Our target is the regulatory subunit of the bacterial RuvABC resolvasome.

Target sequence: MIGRLQGILLEKQPPEILLNVQGVGYELLLPMTSFYDLPEIGQETTLFTHLVVREDAHLLFGFAQKTDRTLFRELIKTNGVWA

Starting antibody Fv: VH: QVQLVQSGAEVKKPGSSVKVSCKASGGTFLDDAISWVRQAPGQGLEYLGYILPVIDALNYNEKFKGRVTITADKSTSTAYMELSSLRSEDTAVYYCARGKGRKTPRRDGFDVWGQGTMVTVSS VL: DVVMTQSPLSLPVTLGQPASISCRSSQSLLDDDGISYLNWFQQRPGQSPRRLIYKASNRASGVPDRFSGSGSGTDFTLKISRVEAEDVGVYYCMQTFGYVFTFGQGTKLEIK

Folding the sequences together gives this model.
């Protein structure tokens, strides 16, 4: 659904960020390894994303590296809870 | 029924480290956020941090200035909290707690608590 | 850090009578969706804490309906409509709006 976001980093509160994409503020959760790759607040960044939509949760995960998202997607395949 | 079972009591010397385990059973570990809270004898509750194991997302209470390290082992459904450079004021019961439903603990708080692990720091 | 202030700190109550515990935050806990990130826990003597209320007014599963939470923003109340002997313990509010979660000091409920 949402696979990639490019925008201005507005807030950093580990593990959460707020990313402004042309006036839309996306809240993302990042692994700490991706969090350390973020630029300073006010700078542009690109994140590979994975959206989880459940009756009780809407979560947007962000990854600095596409390979980290690939590994995450493989992890949740072998654990049917996230499928 | 989801249960959180913690490791046993520990007696430690000042300056050492302790690592408390929290094993989740009866549910799915990857759905949950695992938080750590402590309670000194006769005192209130104090938040240490949380981990979201599915992506190893972390939040830490800055009061502890990097003395707390929270990790998770997905293969054993176990979270860990390590507290380093122990002081006598770190004597407390350490609890793990979970937030369910594929959320951070912000929305639903801590719905299941472990039994607690007494850590005593004395010379 | 958000400071949580509970009142009273000690609450003696006669069995069968109502009880009310106040919790006040140093800043608003209300998000843009109208949700207040305030939780209530009960800790019975010698036991782990137990969640009673989340999001200010939502009663947790398995919690008796004599417990209710109310309030929004900065001022919150936990009520017990009819105190029972099993309700003895310490009650804590906790906020999850701020970057670091913080608890109130606790209110010790006793039967007099």
């Amino acid at each position: 659904m949402i696979g990639r976001l490019q925008g201005i980093l507005l807030e950093k509160q580990p593990p959460e960020i707020l990313l402004n994409v042309q006036g839309v503020g996306y809240e993302l959760l990042l692994p700490m390894t991706s969090f350390y790759d973020l630029p300073e607040i006010g700078q542009e960044t690109t994140l590979f994303t994975h959206l989880v939509v459940r009756e009780d949760a809407h979560l947007l995960f962000g990854f600095a590296q596409k390979t980290d998202r690939t590994l995450f997607r493989e992890l949740i395949k072998t654990n049917g809870v996230w499928a | 029924q989801v249960q959180l079972v913690q490791s046993g009591a520990e007696v430690k010397k000042p300056g050492s480290s302790v690592k408390v385990s929290c094993k989740a059973s009866g549910g799915t570990f990857l759905d949950d956020a695992i938080s750590w809270v402590r309670q000194a004898p006769g005192q209130g509750l104090e938040y240490l941090g949380y981990i979201l194991p599915v992506i190893d997302a972390l939040n830490y209470n800055e009061k502890f200035k990097g003395r707390v390290t929270i990790t998770a082992d997905k293969s054993t459904s176990t979270a860990y909290m390590e507290l380093s450079s122990l002081r006598s004021e770190d004597t407390a019961v350490y609890y793990c707690a979970r937030g369910k439903g594929r959320k951070t603990p912000r929305r639903d708080g801590f719905d299941v608590w472990g039994q607690g692990t007494m850590v005593t720091v004395s010379s | 850090d958000v400071v949580m202030t509970q009142s009273p700190l000690s609450l003696p109550v006669t069995l069968g009578q109502p009880a009310s515990i106040s919790c006040r935050s140093s800043q608003s806990l209300l998000d843009d969706d109208g949700i207040s990130y305030l939780n209530w826990f009960q800790q019975r003597p010698g036991q782990s804490p137990r969640r009673l209320i989340y999001k200010a007014s939502n009663r947790a599963s398995g919690v008796p309906d004599r417990f209710s939470g109310s309030g929004s923003g900065t001022d919150f109340t936990l009520k017990i409509s009819r105190v029972e002997a099993e309700d003895v313990g310490v009650y804590y509010c906790m906020q999850t709006f701020g970057y670091v979660f913080t608890f109130g000091q606790g209110t010790k409920l006793e039967i007099k």

Every structure and every change in binding I describe is computed rather than measured.

We begin with H:A57G, where H: and L: mark the heavy and light chains, each numbered sequentially, and target residues carry no prefix. As long as this mutation is included, the antibody is predicted to outbind the parent sequence, meaning our best design so far. In CDR-H2, H:Ala57 rests against Pro15, whereas glycine only brushes Pro15, Leu30 and Met32. Meanwhile H:Leu52 reaches Leu29, so losing the methyl may let the loop settle. We keep it.

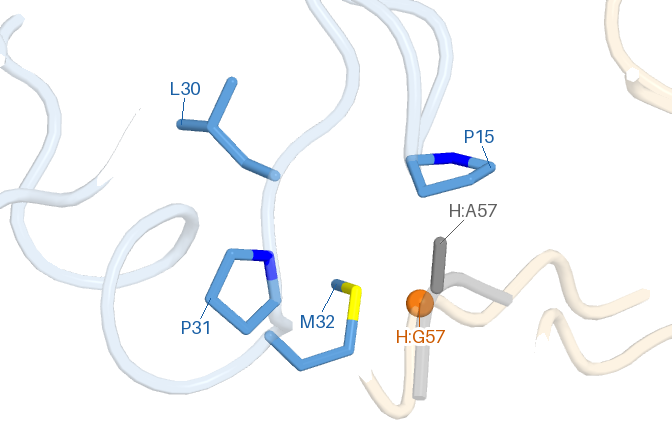
H:A57G near Pro15, Leu30, Pro31 and Met32, with the old side chain gray, the new orange and target residues blue. In every panel, a dashed line is a polar contact in that particular model; the discussion ignores those that don't recur across predictions.

If I had to sum up the prediction for H:V54I/H:G57A in a word, it'd be worse. H:Ile54 meets the same aromatics as valine, Phe61, Phe72 and Trp82, while alanine returns to Pro15. I suspect the alanine, since it undoes our previous mutation.

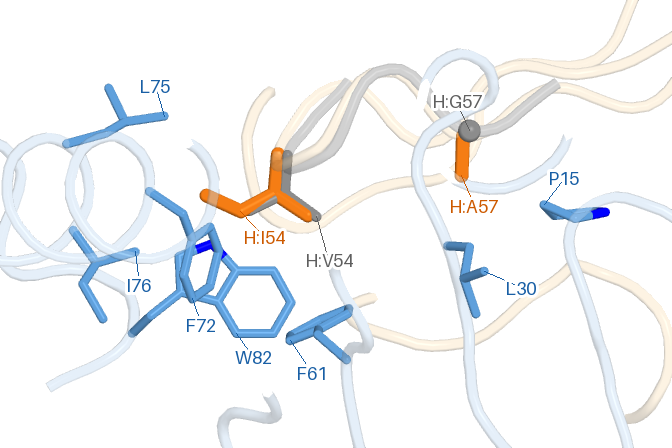
H:V54I/H:G57A with Pro15, Phe61, Phe72 and Trp82.

Once H:G57S/H:R102G is made, the antibody is expected to grip far more loosely than the parent sequence. H:Arg102 normally leans on Arg54 and Trp82 and forms a salt bridge with Asp56. This variant cannot be placed reliably on the target, so contacts can't tell us which mutation is responsible.

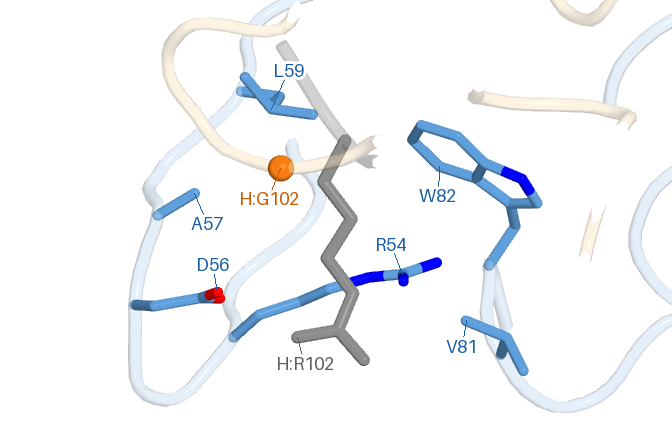
H:R102G near Arg54, Asp56 and Trp82, with the variant overlaid on the earlier pose.

Given H:R102G/H:D108T, we would expect improved binding. Glycine gives up the Asp56 salt bridge but removes a positive charge beside Arg54, which may relieve repulsion. Position H:108 has no lasting target contact either way, though it could act indirectly. We keep both, and serine becomes the likelier culprit in the previous variant.

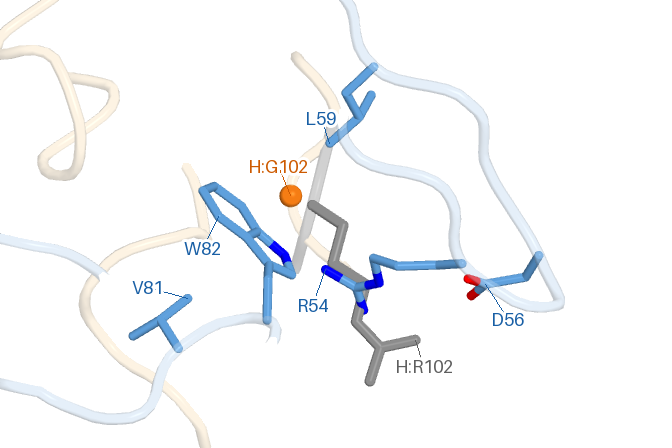
H:R102G beside Arg54, Asp56, Leu59 and Trp82.

Should H:G57F/H:G101Y be adopted, the target is predicted to be held far more weakly. Rings replace lightly touching glycines: H:Phe57 presses on Pro14, Pro15 and Met32, and H:Tyr101 on Arg54 and Asp56. But H:Tyr50 loses Pro15 and H:Leu30 loses Leu75, suggesting that the bulk disrupts existing packing.

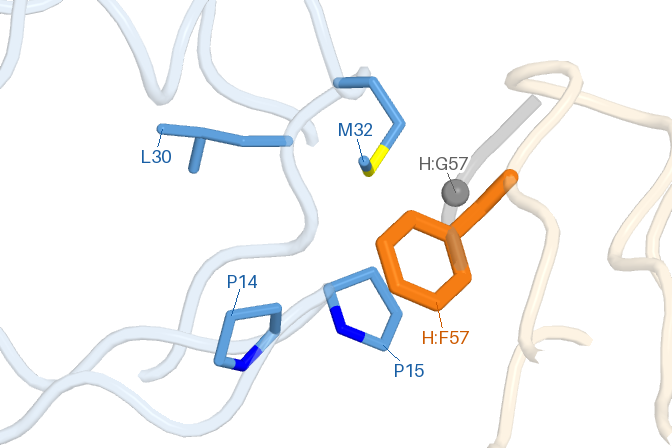
H:G57F with Pro14, Pro15, Leu30 and Met32.

Computed for H:G57A alone: weaker binding. Alanine again sits against Pro15, while H:Leu52 trades Leu29 for Phe61 and H:Val54 loses Phe61. This isolates the cost of a single methyl, which apparently rearranges the neighboring hydrophobic contacts.

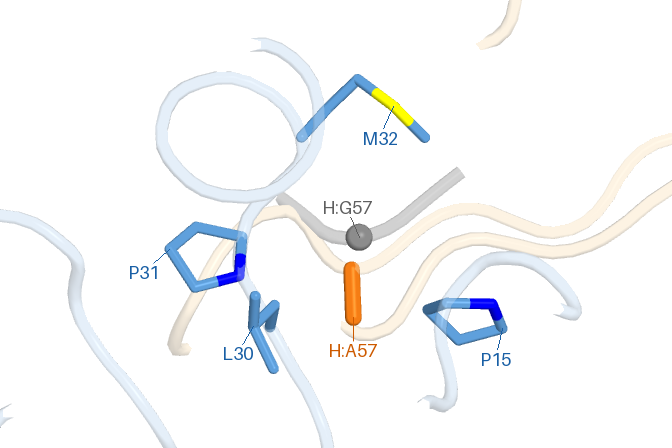
H:G57A among Pro15, Leu30, Pro31 and Met32.

With H:G101Q/H:K103N included, predicted binding tracks the parent sequence closely. Glutamine grazes Arg54 just as glycine does. Asparagine gives up lysine's hydrogen bond to the Asp56 backbone and only skims Ala57, so those contacts look dispensable. We keep neither mutation.

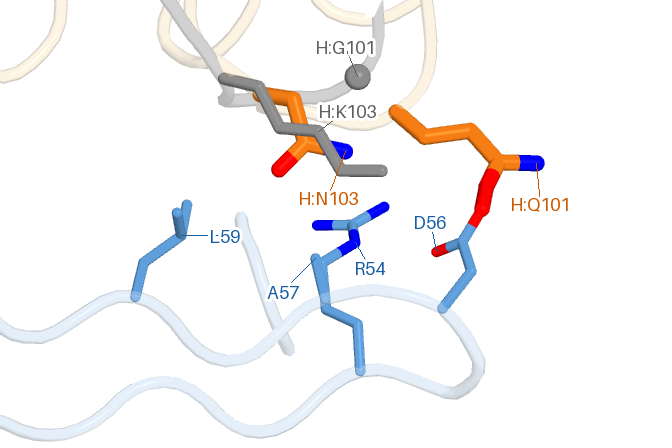
H:G101Q/H:K103N near Arg54, Asp56, Ala57 and Leu59.

My one word for the prediction on H:D31Q/H:L58I would be better. Glutamine drops aspartate's salt bridge with Arg54 but stays on Val81 and Trp82. Isoleucine, like leucine, lies against Met32, and nearby H:Asp56 gains a backbone-to-backbone hydrogen bond with that methionine. Perhaps the beta-branched residue steadies the loop, though I can't separate the mutations. Both go forward.

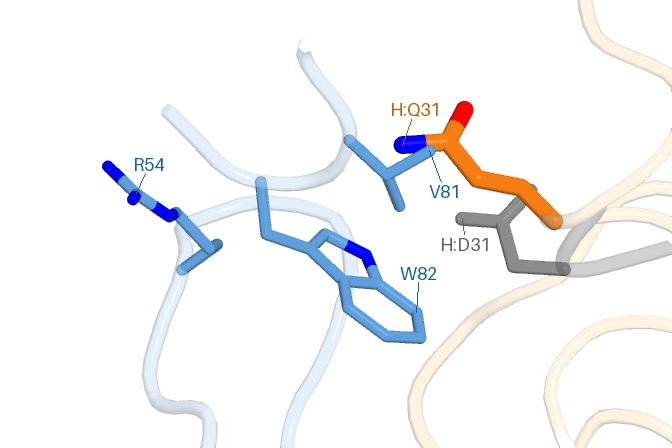
H:D31Q alongside Arg54, Val81 and Trp82.

Once we make H:Q31M/H:G57V, the modelled grip is far looser than that of the parent sequence. Methionine keeps Val81 but leaves Trp82 for Val52 and Phe61, while valine bears on Pro15. The antibody shifts, and H:Tyr50, H:Leu52 and H:Val54 all lose packing. Crowding at H:57 would fit, although methionine may contribute.

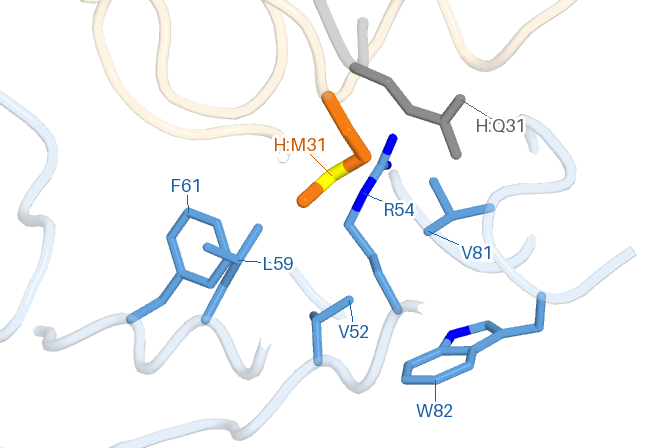
H:Q31M with Val52, Phe61, Val81 and Trp82.

Given H:G99S/L:Y99M, binding is expected to improve. Neither glycine nor serine at H:99 holds a steady contact with the target, and L:Met99 lies against Gln13 as the tyrosine does. The contacts don't explain this gain, but both mutations join the parent sequence.

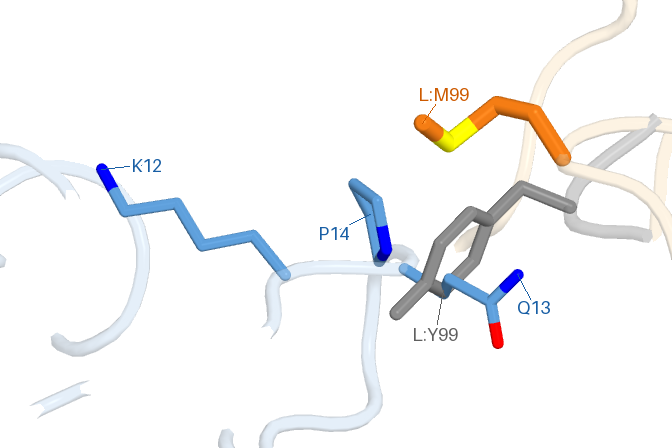
L:Y99M near Lys12, Gln13 and Pro14, with the old antibody overlaid on the new pose.

Should we adopt H:I55F, the computed hold on the target becomes far weaker. H:Ile55 nestles among Leu29, Leu30, Pro31, Phe61, Phe63 and Phe72. Phenylalanine keeps most of these but misses Phe63, and H:Val54 loses Phe61. Both side chains are hydrophobic, so I infer that this pocket selects for shape.

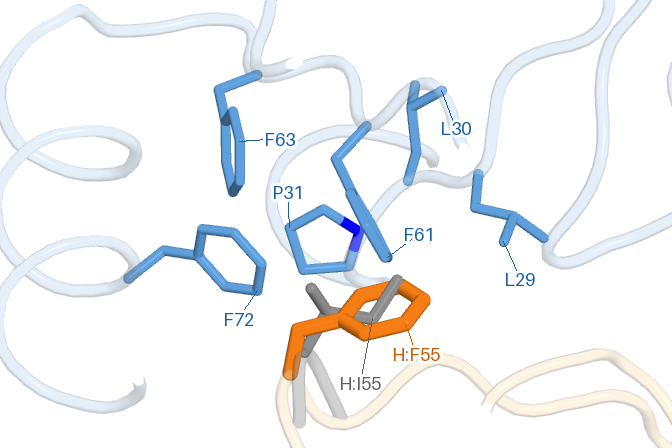
H:I55F amid Leu29, Leu30, Pro31, Phe61, Phe63 and Phe72.

Computed for H:T104R: essentially unaltered binding. Threonine already touches Glu16; arginine adds a salt bridge to it and reaches Leu29. The cost of desolvating and ordering a long, charged side chain may cancel the benefit. Threonine stays.

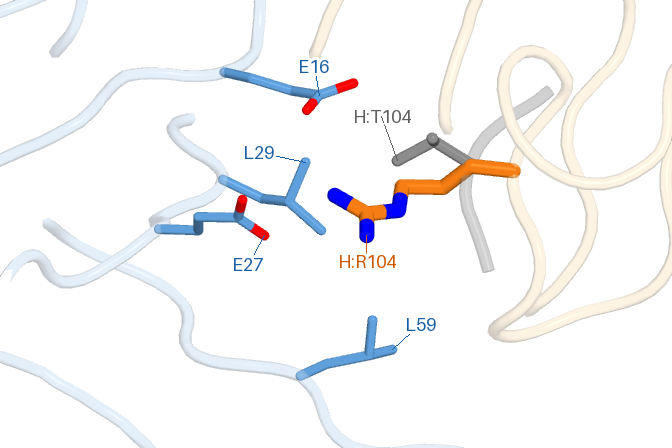
H:T104R beside Glu16, Glu27, Leu29 and Leu59.

As long as H:I55E/H:G57R is included, the antibody is predicted to fall far short of the parent sequence. Glutamate retains none of isoleucine's pocket contacts, and the antibody sits differently, with H:Arg57 against Asp37. Burying a charge among nonpolar residues is costly, which could explain the move, as could arginine's bulk.

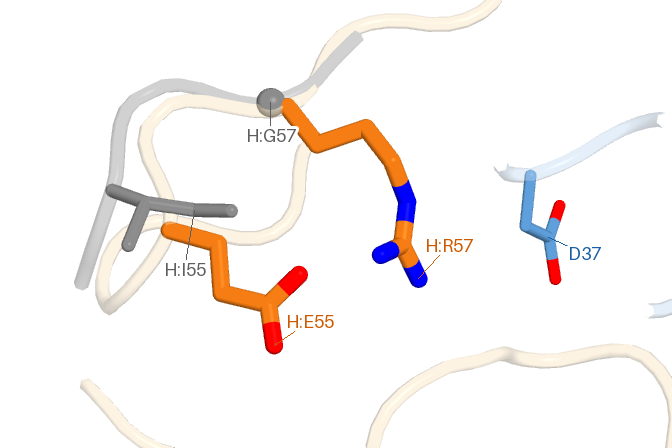
H:I55E/H:G57R and Asp37, with the old antibody overlaid on the new pose.

If I had to sum up the prediction for H:G57R/H:K103R, it'd be far worse. The original glycine and lysine touch the target only lightly, and the variant yields no trustworthy pose to compare. Since lysine to arginine preserves charge, I suspect the more drastic change at H:57.

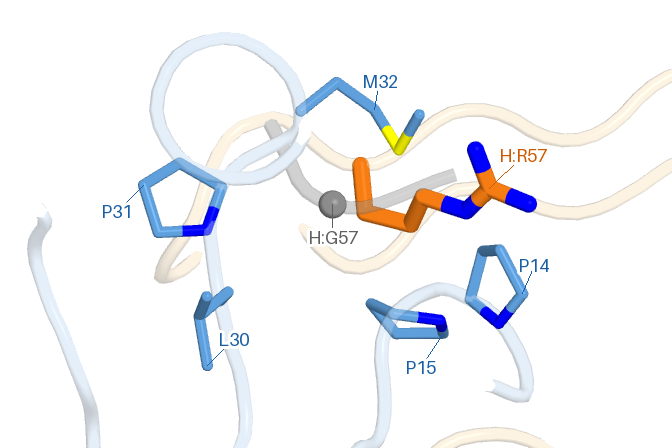
H:G57R near Pro14, Pro15, Leu30, Pro31 and Met32.

Once H:I55Y is made, the expected grip is far looser than that of the parent sequence. Tyrosine reaches Pro15 but loses Phe63, while H:Leu52 comes off Leu29 and H:Val54 off Phe61 and Phe72. As with phenylalanine, the ring seems to unseat its neighbors.

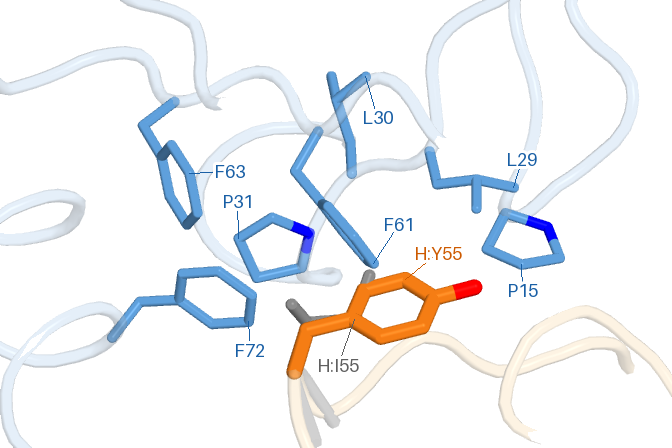
H:I55Y with Pro15, Leu29, Phe61 and Phe72.

Given H:Q31E, we would expect about the same binding. Glutamate lies on Val81 and Trp82 just as glutamine does, suggesting that charge matters little here. We keep glutamine.

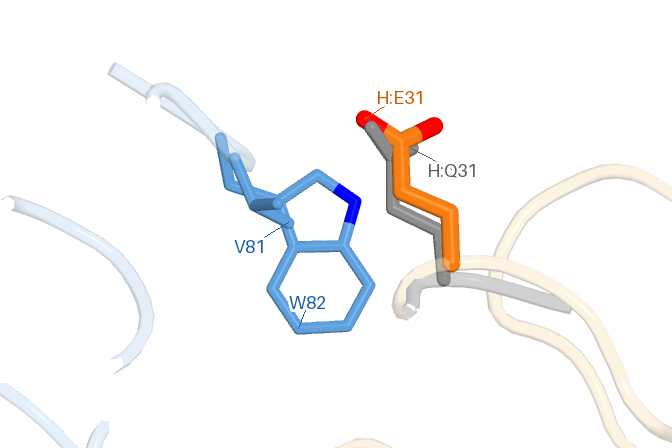
H:Q31E next to Val81 and Trp82.

Our best design therefore carries H:D31Q/H:A57G/H:L58I/H:G99S/H:R102G/H:D108T/L:Y99M. It is predicted to bind far better than the starting antibody, with a confidently modelled interface.

Its sequence: VH: QVQLVQSGAEVKKPGSSVKVSCKASGGTFLQDAISWVRQAPGQGLEYLGYILPVIDGINYNEKFKGRVTITADKSTSTAYMELSSLRSEDTAVYYCARSKGGKTPRRTGFDVWGQGTMVTVSS VL: DVVMTQSPLSLPVTLGQPASISCRSSQSLLDDDGISYLNWFQQRPGQSPRRLIYKASNRASGVPDRFSGSGSGTDFTLKISRVEAEDVGVYYCMQTFGMVFTFGQGTKLEIK

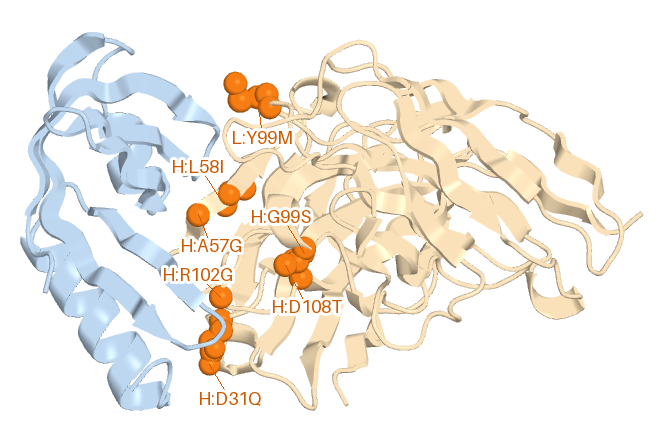
The final complex, with the target pale blue, the antibody pale orange and side chains that differ from the start as orange spheres.

So what does this target want? The predictions favor a hydrophobic core built from CDR-H2: H:Ile55 in the pocket between Leu29, Pro31 and the phenylalanines, H:Val54 against Phe61, Phe72 and Trp82, and H:Leu52 on Leu29. They favor glycine at H:57, with H:Ile58 and the H:Asp56 backbone meeting Met32, H:Tyr50 covering Pro15, and H:Asn59 hydrogen bonding to the Pro14 backbone.

Around that core, the favored design puts nonpolar H:Leu30 on Leu75, Asn79 and Val81, glutamine at H:31 on Val81 and Trp82, L:Met99 on Gln13, and H:Arg106 in a salt bridge with Glu16. Glycine at H:102 is favored over arginine beside Arg54, at least together with H:D108T.

The predictions argue against aromatic rings at H:55, and probably against charge there. They also discourage a side chain at H:57, though only alanine is tested alone. And an extra salt bridge to Glu16 brings no clear predicted gain, so protect the fit of the hydrophobic core first.